User: The target is a LOB domain-containing protein from Brassica: MEALGTDTKHGRCCVCMVKNKICTRKCEFAAYFPNEMQGDYEAGTKLFGTPNIIRMMKLAPHEQKHLLASSILKEGAAWIRGGYGVI

The starting antibody Fv is: VH: EVQLVESGGDLVKPGGSLKLSCAASRFDSLILLMSWVRQTPDKRLEWVATIIYGDVMIYYPDSVKGRFTISRDNAKNTLYLQMSSLRSEDTAMYYCARIRRGTMDYWGQGTSVTVSS VL: DVVMTQTPLSLPVSLGDQASISCRSSQSLLTSDGNTYLHWYLQKPGQSPKVLMYKVSNRASGVSDRFSGSGSGTDFTLKISRVEAEDLGVYFCSQFQPRSSTFGAGTKLELK

Co-folded model of the target and the binder:
Amino acid sequence: MEALGTDTKHGRCCVCMVKNKICTRKCEFAAYFPNEMQGDYEAGTKLFGTPNIIRMMKLAPHEQKHLLASSILKEGAAWIRGGYGVI
Amino acid sequence: EVQLVESGGDLVKPGGSLKLSCAASRFDSLILLMSWVRQTPDKRLEWVATIIYGDVMIYYPDSVKGRFTISRDNAKNTLYLQMSSLRSEDTAMYYCARIRRGTMDYWGQGTSVTVSS
Amino acid sequence: DVVMTQTPLSLPVSLGDQASISCRSSQSLLTSDGNTYLHWYLQKPGQSPKVLMYKVSNRASGVSDRFSGSGSGTDFTLKISRVEAEDLGVYFCSQFQPRSSTFGAGTKLELK
Repeated sequence: MEALGTDTKHGRCCVCMVKNKICTRKCEFAAYFPNEMQGDYEAGTKLFGTPNIIRMMKLAPHEQKHLLASSILKEGAAWIRGGYGVI
Repeated sequence: EVQLVESGGDLVKPGGSLKLSCAASRFDSLILLMSWVRQTPDKRLEWVATIIYGDVMIYYPDSVKGRFTISRDNAKNTLYLQMSSLRSEDTAMYYCARIRRGTMDYWGQGTSVTVSS
Repeated sequence: DVVMTQTPLSLPVSLGDQASISCRSSQSLLTSDGNTYLHWYLQKPGQSPKVLMYKVSNRASGVSDRFSGSGSGTDFTLKISRVEAEDLGVYFCSQFQPRSSTFGAGTKLELK
């Protein structure tokens, strides 16, 4: 598959990976769900689903988006992988 | 750590309305899932509503659907339950609860609602 | 809706007894992710409920190893190996789904 341009120097963010879409520098999710978080993101999708994650991220004010993304990843990881160490 | 404090419970007449509040302490992570659960006088527990961040996922059982509205104000860390068309069977202690890892892992102390003539 | 049926509804015991509480669901609780979201809560007198066991067999933090949970599908059991005074109260089983959560009617563990 040919490269699609200079905007694809890194792996696709988790959202674009799931949607099988090109991840450009204008991607609204790349800063929050970078490719290296794919394991935690997959766990989060089992709890919320990518459509709901996108909707939560779009509804959140800009200043809350990092905290929200972190919370989604932590909850998914804890839900799917943590049967022990729950608070 | 999370602390949950319910308020707004009262004695109301059938057909009346009441708004409950639940104040939550903040963490370094957002509380994504919260619920209202009520305990009726016979001590049975009944789930009443669940809300996920904002209004993305909101669910009710048929017994309250159309009469109760869950909402939250993330800036105030407060969960609400607007109740209308109240009936005698809505008499209960109302708890708010945080949901983590599929469990209600923190419950408040409850606020009492009595619906009576 | 998933109906949760607990038996017995009242369980009189002497301290030191073994106790066993049954919970049955109207549908299998095994989800497609391989987990079973069946939980146990304990409500001690004058208190709100607190999580005791989660996902069938996992003890919540601070819960004594005298408690154990087992079961699969639709049939689940909570056991207490030696009842102590602090164990008295009402035990609820529960299933969790984001769209619907339901509770058993409760089992009151009380002294004879």

Reply: All structures and outcomes here are computational predictions, with each effect on binding taken from an interface score rather than measured in an experiment.

User: Take H: and L: as the antibody's heavy and light chains, each numbered sequentially, and unprefixed residues as the target's. What does L:Q97T do in CDR-L3?

Reply: The score is essentially level with the baseline, meaning the best design so far, which here is the starting Fv. Neither glutamine nor threonine makes lasting contact with the target, so there is probably little to gain or lose. The mutation is not kept.

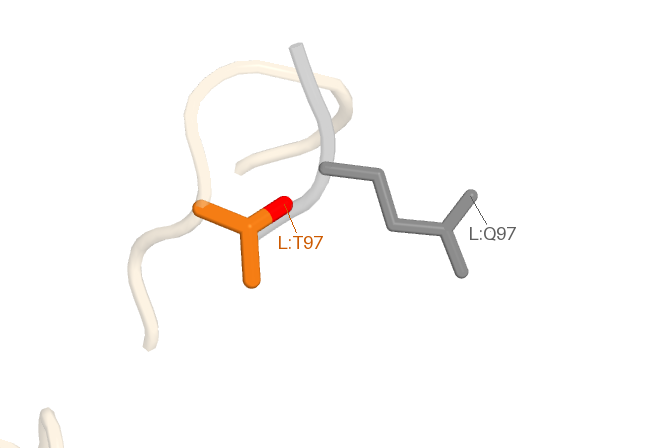
L:Q97T, with the old side chain in gray and the new in orange; target residues, blue in these close-ups, are too distant to appear here. Only one of the repeated predictions is pictured each time, with dashes for its possible hydrogen bonds; the text follows the consensus of the predictions, so the two can differ.

User: What about H:I52V in CDR-H2?

Reply: It is predicted to boost binding, and this variant becomes the baseline. Both residues rest against F48, in a target loop. Valine keeps the branched, nonpolar character with one carbon fewer and may fit the ring more comfortably, though the contacts alone don't explain the gain.

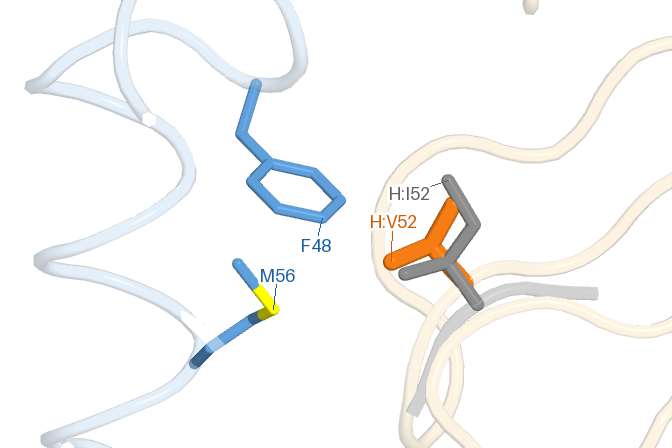
H:I52V beside target residues F48 and M56.

User: And H:L30I in CDR-H1?

Reply: The calculation has no real preference, so the baseline stands. Isoleucine covers the helical residues L67 and L68 as leucine does, and adds a backbone hydrogen bond to S71. Elsewhere, H:Y53 loses its hydrogen bond to Q64 and L:D33 leaves I80, so gains and losses may cancel.

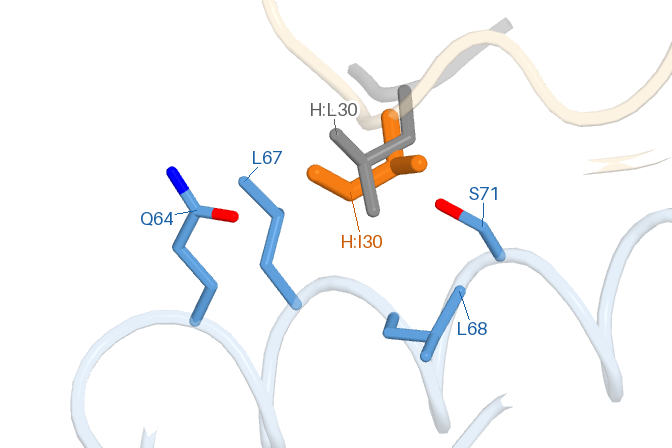
H:L30I with target residues Q64, L67, L68 and S71.

User: How does H:R100K in CDR-H3 fare?

Reply: Predicted binding is about the same, and arginine stays. H:R100 forms a salt bridge with E75, whereas lysine only grazes E75 and W79. That suggests the bridge itself is dispensable, at least when a long, positive side chain remains.

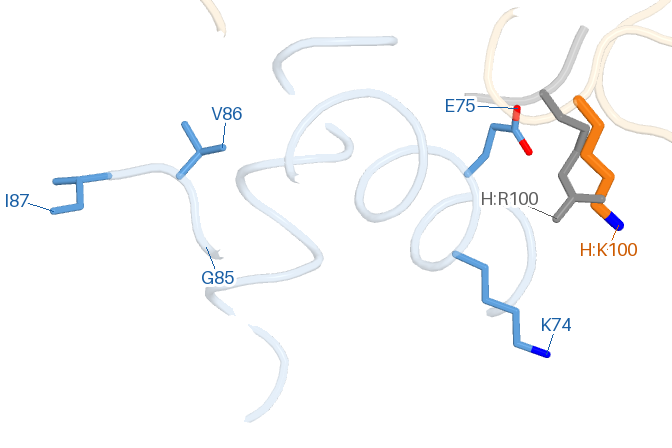
H:R100K with target residues K74, E75 and G85 through I87.

User: What happens with L:Y54I, in the framework?

Reply: The modelled interface is no better or worse, and the mutation is dropped. Isoleucine takes over the tyrosine's contact with Y84, so an aromatic ring seems unnecessary here. Meanwhile, H:D55 gains a salt bridge to R55 and L:D33 loses touch with I80.

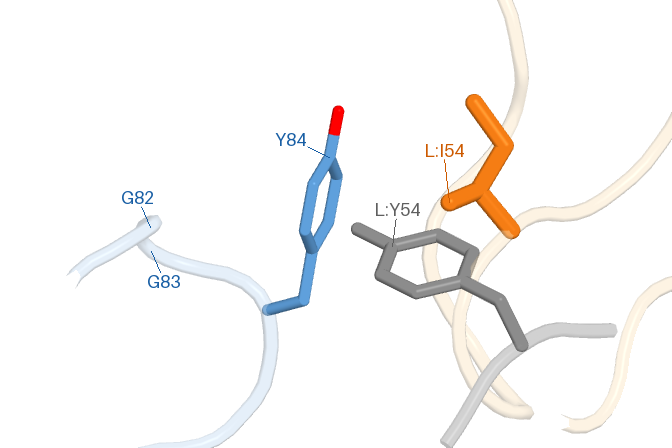
L:Y54I near target residues G82, G83 and Y84.

User: Back in CDR-H3, what does H:R100N do?

Reply: It is disfavored by the calculation, so the baseline is unchanged. The salt bridge gives way to a faint contact with E75, and L:D33 comes off I80. Lysine also loses the bridge without penalty, so the likelier cause is that asparagine lacks the positive charge or the reach of the other two beside this acidic residue.

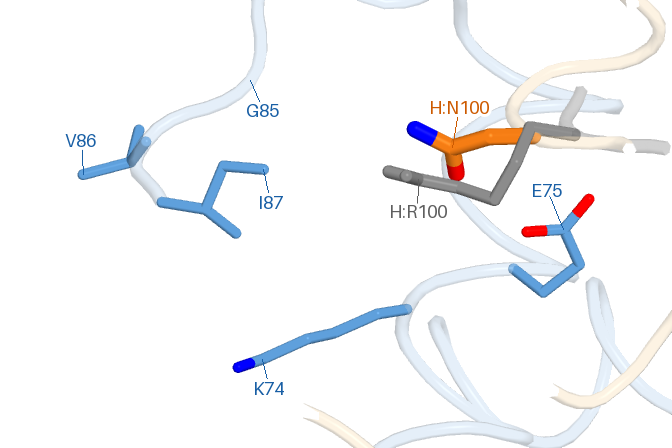
H:R100N with target residues K74, E75 and G85 through I87.

User: What about H:L32F in CDR-H1?

Reply: This variant is inferior by the score and is set aside. Leucine nestles among F48, S71, I72 and E75. Phenylalanine keeps those partners and reaches L68, but the binding pose shifts. L:T31 meets G82 and Y84, and L:Q97 also reaches Y84, while H:L33 loses F48, H:M57 loses N52 and H:R101 loses A78. The ring is probably too bulky to fit without displacing the rest of the antibody.

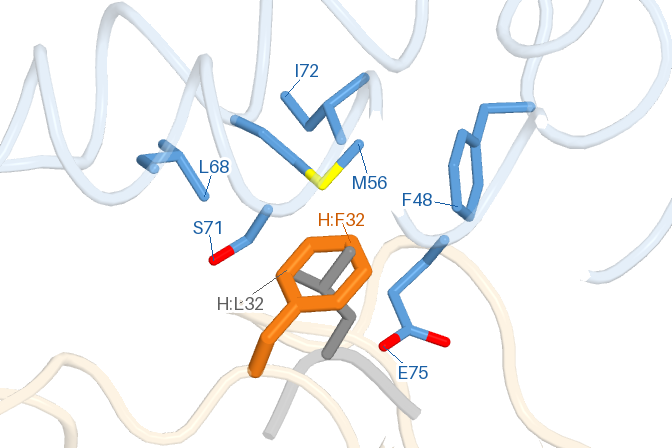
H:L32F among target residues F48, M56, L68, S71, I72 and E75.

User: And L:D33F in CDR-L1?

Reply: The modelled interface improves, making this the new baseline, with H:I52V carried along. Both side chains lie against I80, but a phenyl ring is a more natural partner for isoleucine than a carboxylate, which is costly to shield from water. A salt bridge between H:D55 and R55 also appears. It brings no net gain in the L:Y54I variant, so the nonpolar match is the likelier explanation.

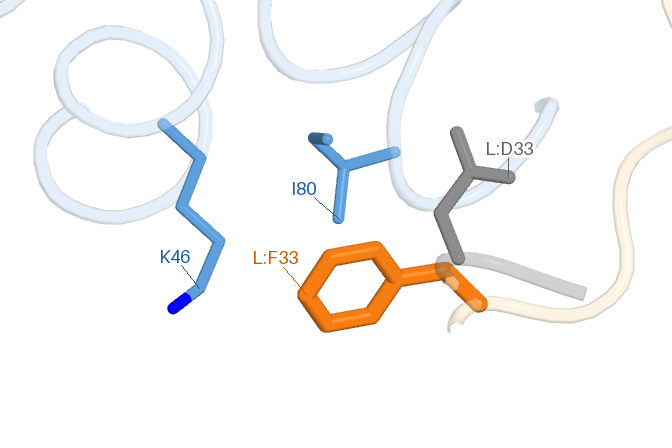
L:D33F with target residues K46 and I80, the old binder superimposed on the new pose.

User: What does H:R100K do on this baseline?

Reply: It is again neutral by the score and is not adopted. Here arginine only brushes E75 and I87, and lysine only brushes E75. This fits the idea that a long, basic residue serves without a fixed salt bridge.

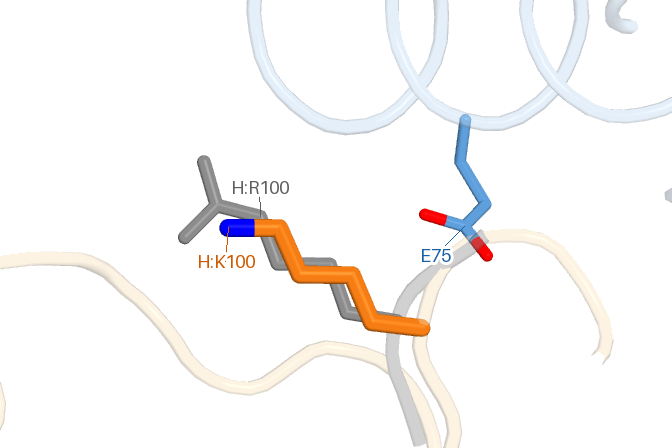
H:R100K beside target residue E75.

User: How about H:V56Y in CDR-H2?

Reply: It is predicted to diminish binding, so valine stays. Valine sits against N52, R55 and M56 on a target helix. Tyrosine keeps N52 and R55 but loses M56, which suggests that the large ring cannot settle close to the methionine as the compact side chain does.

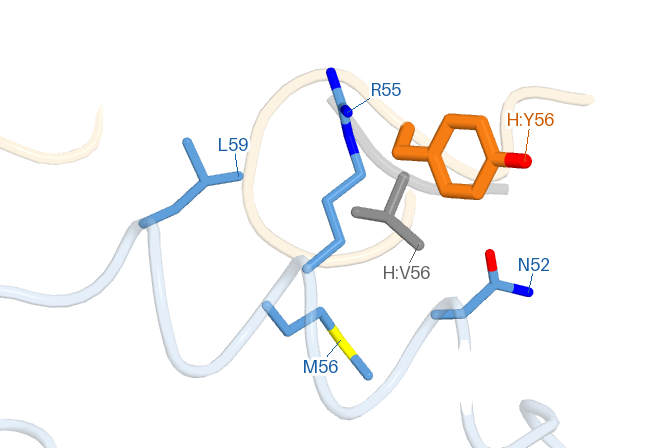
H:V56Y with target residues N52, R55, M56 and L59.

User: What comes of H:S29D in CDR-H1?

Reply: The score hardly moves, and the baseline remains. Serine has no persistent target partner, and aspartate only skims K74. The charges are complementary, but such a loose, probably water-exposed pairing seems to add little.

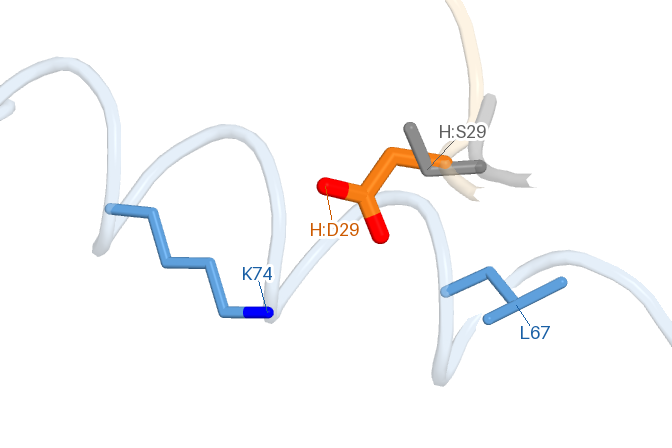
H:S29D near target residues L67 and K74.

User: And H:D105V in CDR-H3?

Reply: The calculation rates it on a par with the baseline, and it is not kept. Valine makes fuller contact with I87, the target's last residue, which aspartate scarcely reaches. At the same time, H:L32 gains S71 and loses F48. That exchange may offset the new contact, or a chain end may simply offer little to hold.

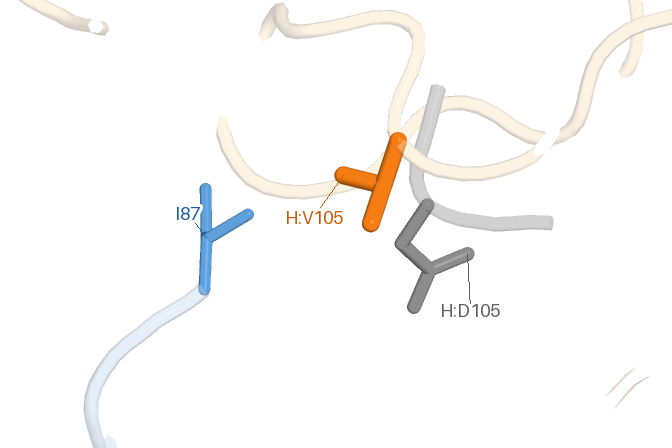
H:D105V beside target residue I87.

User: What if H:D55M in CDR-H2 is combined with L:Y37M in CDR-L1?

Reply: Predicted binding is effectively unchanged, and neither is carried forward. H:M55 gives up the salt bridge to R55 and finds no stable partner. L:Y37 lies against W79 and hydrogen-bonds to its backbone, whereas methionine only grazes A78 and W79. Elsewhere, H:L32 gains S71, H:G102 forms a backbone hydrogen bond to E75, and H:L33 loses F48. These changes may balance, but the two mutations' effects cannot be separated.

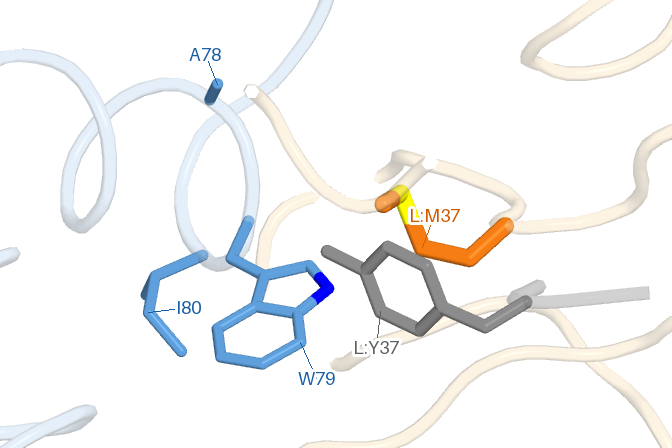
L:Y37M with target residues A78, W79 and I80.

User: How about H:D55A together with H:G102P in CDR-H3?

Reply: The pair is favored by the calculation, and both join the baseline. Alanine trades the salt bridge for a slight touch on R55. Proline sits against W79, where glycine only brushes E75 and W79. H:L32 also gains S71, while H:M57 loses N52. Proline rings stack well on tryptophan and can stiffen a loop, which is a plausible explanation, but neither mutation is tested alone, so the credit belongs to the pair.

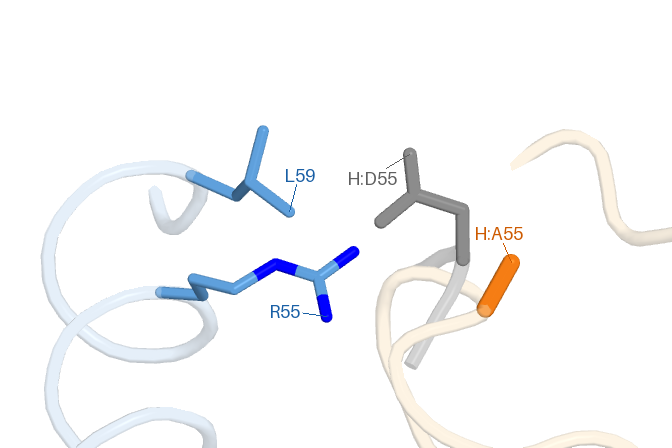
H:D55A near target residues R55 and L59.

User: What does L:F96L do in CDR-L3?

Reply: The modelled interface holds steady, and phenylalanine is retained. Leucine still contacts W79, and H:I99 now joins it, so aliphatic side chains can apparently stand in for the ring. H:R101 also comes against K74, adding contact but bringing like charges together.

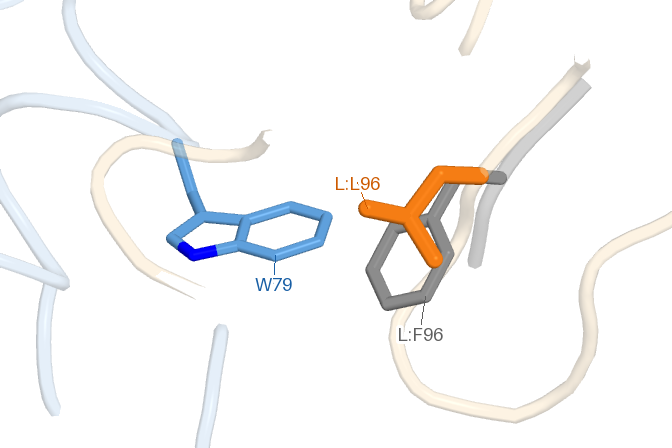
L:F96L beside target residue W79.

User: And H:G54K in CDR-H2 with L:N35V in CDR-L1?

Reply: Together they score about the same as the baseline and are not kept. Lysine leans on L59, which glycine hardly reaches. Valine makes nonpolar contact with I80 but cannot form the asparagine's hydrogen bonds to the backbone of W79 and I80. N52 also changes partners, from H:V56 to H:M57. Added packing may compensate for lost hydrogen bonds, though the individual effects are unknown.

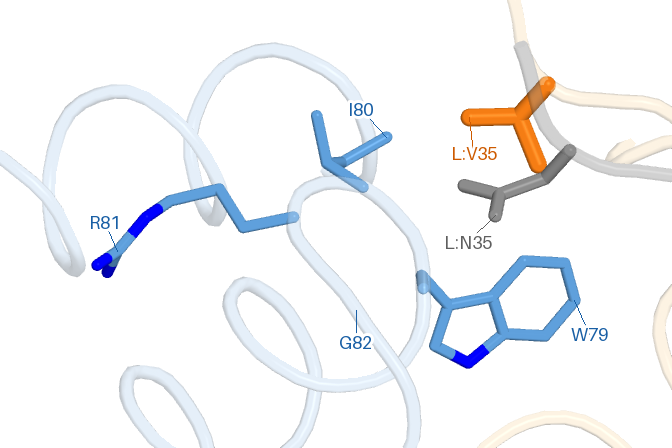
L:N35V with target residues W79, I80, R81 and G82.

User: Which design is best overall?

Reply: The one carrying H:I52V, L:D33F, H:D55A and H:G102P. It is far superior to the start by the score, with moderate confidence in its predicted interface. Its sequence is: VH: EVQLVESGGDLVKPGGSLKLSCAASRFDSLILLMSWVRQTPDKRLEWVATIVYGAVMIYYPDSVKGRFTISRDNAKNTLYLQMSSLRSEDTAMYYCARIRRPTMDYWGQGTSVTVSS VL: DVVMTQTPLSLPVSLGDQASISCRSSQSLLTSFGNTYLHWYLQKPGQSPKVLMYKVSNRASGVSDRFSGSGSGTDFTLKISRVEAEDLGVYFCSQFQPRSSTFGAGTKLELK

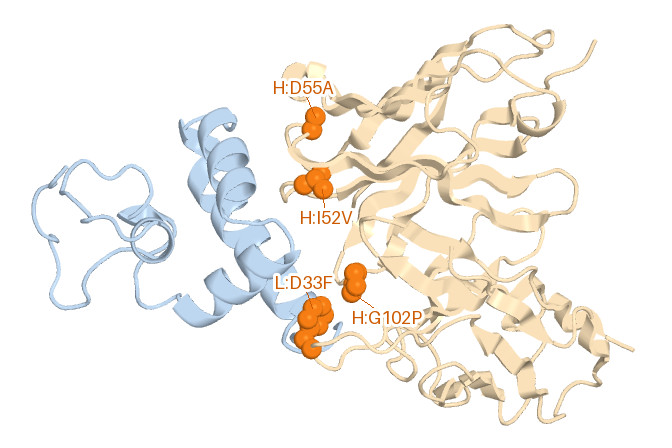
The final complex, with the target in pale blue, the binder in pale orange and side chains that differ from the start as orange spheres.

User: So what does this target want from a binder?

Reply: The predictions favor well-fitted nonpolar side chains on two patches. On the first, H:V52 and H:M57 cover F48, H:L32 fits among F48, S71, I72 and E75, and H:L30 lies along Q64, L67 and L68. H:Y53 spans M56, A60 and L68, while H:V56 meets N52, R55 and M56. Modest size is preferred here: valine at H:52 and H:56, and leucine at H:32.

The second patch centers on W79 and I80. H:P102, L:Y37, L:F96 and L:P98 surround the tryptophan, and phenylalanine is favored over aspartate at L:33, against I80. L:N35, L:Y37, L:Y54 and L:K55 hydrogen-bond to the target backbone nearby, although variants replacing the first three hold their score. H:R101 contacts A78 and makes a backbone hydrogen bond to E75.

Charge appears to matter selectively. Arginine or lysine suits H:100 near E75, while the salt bridge from H:55 to R55 seems expendable, and extra contacts with K74 or I87 bring no net predicted gain. The changes to avoid, by these predictions, are bulky aromatics at H:32 and H:56 and a short, neutral residue such as asparagine at H:100.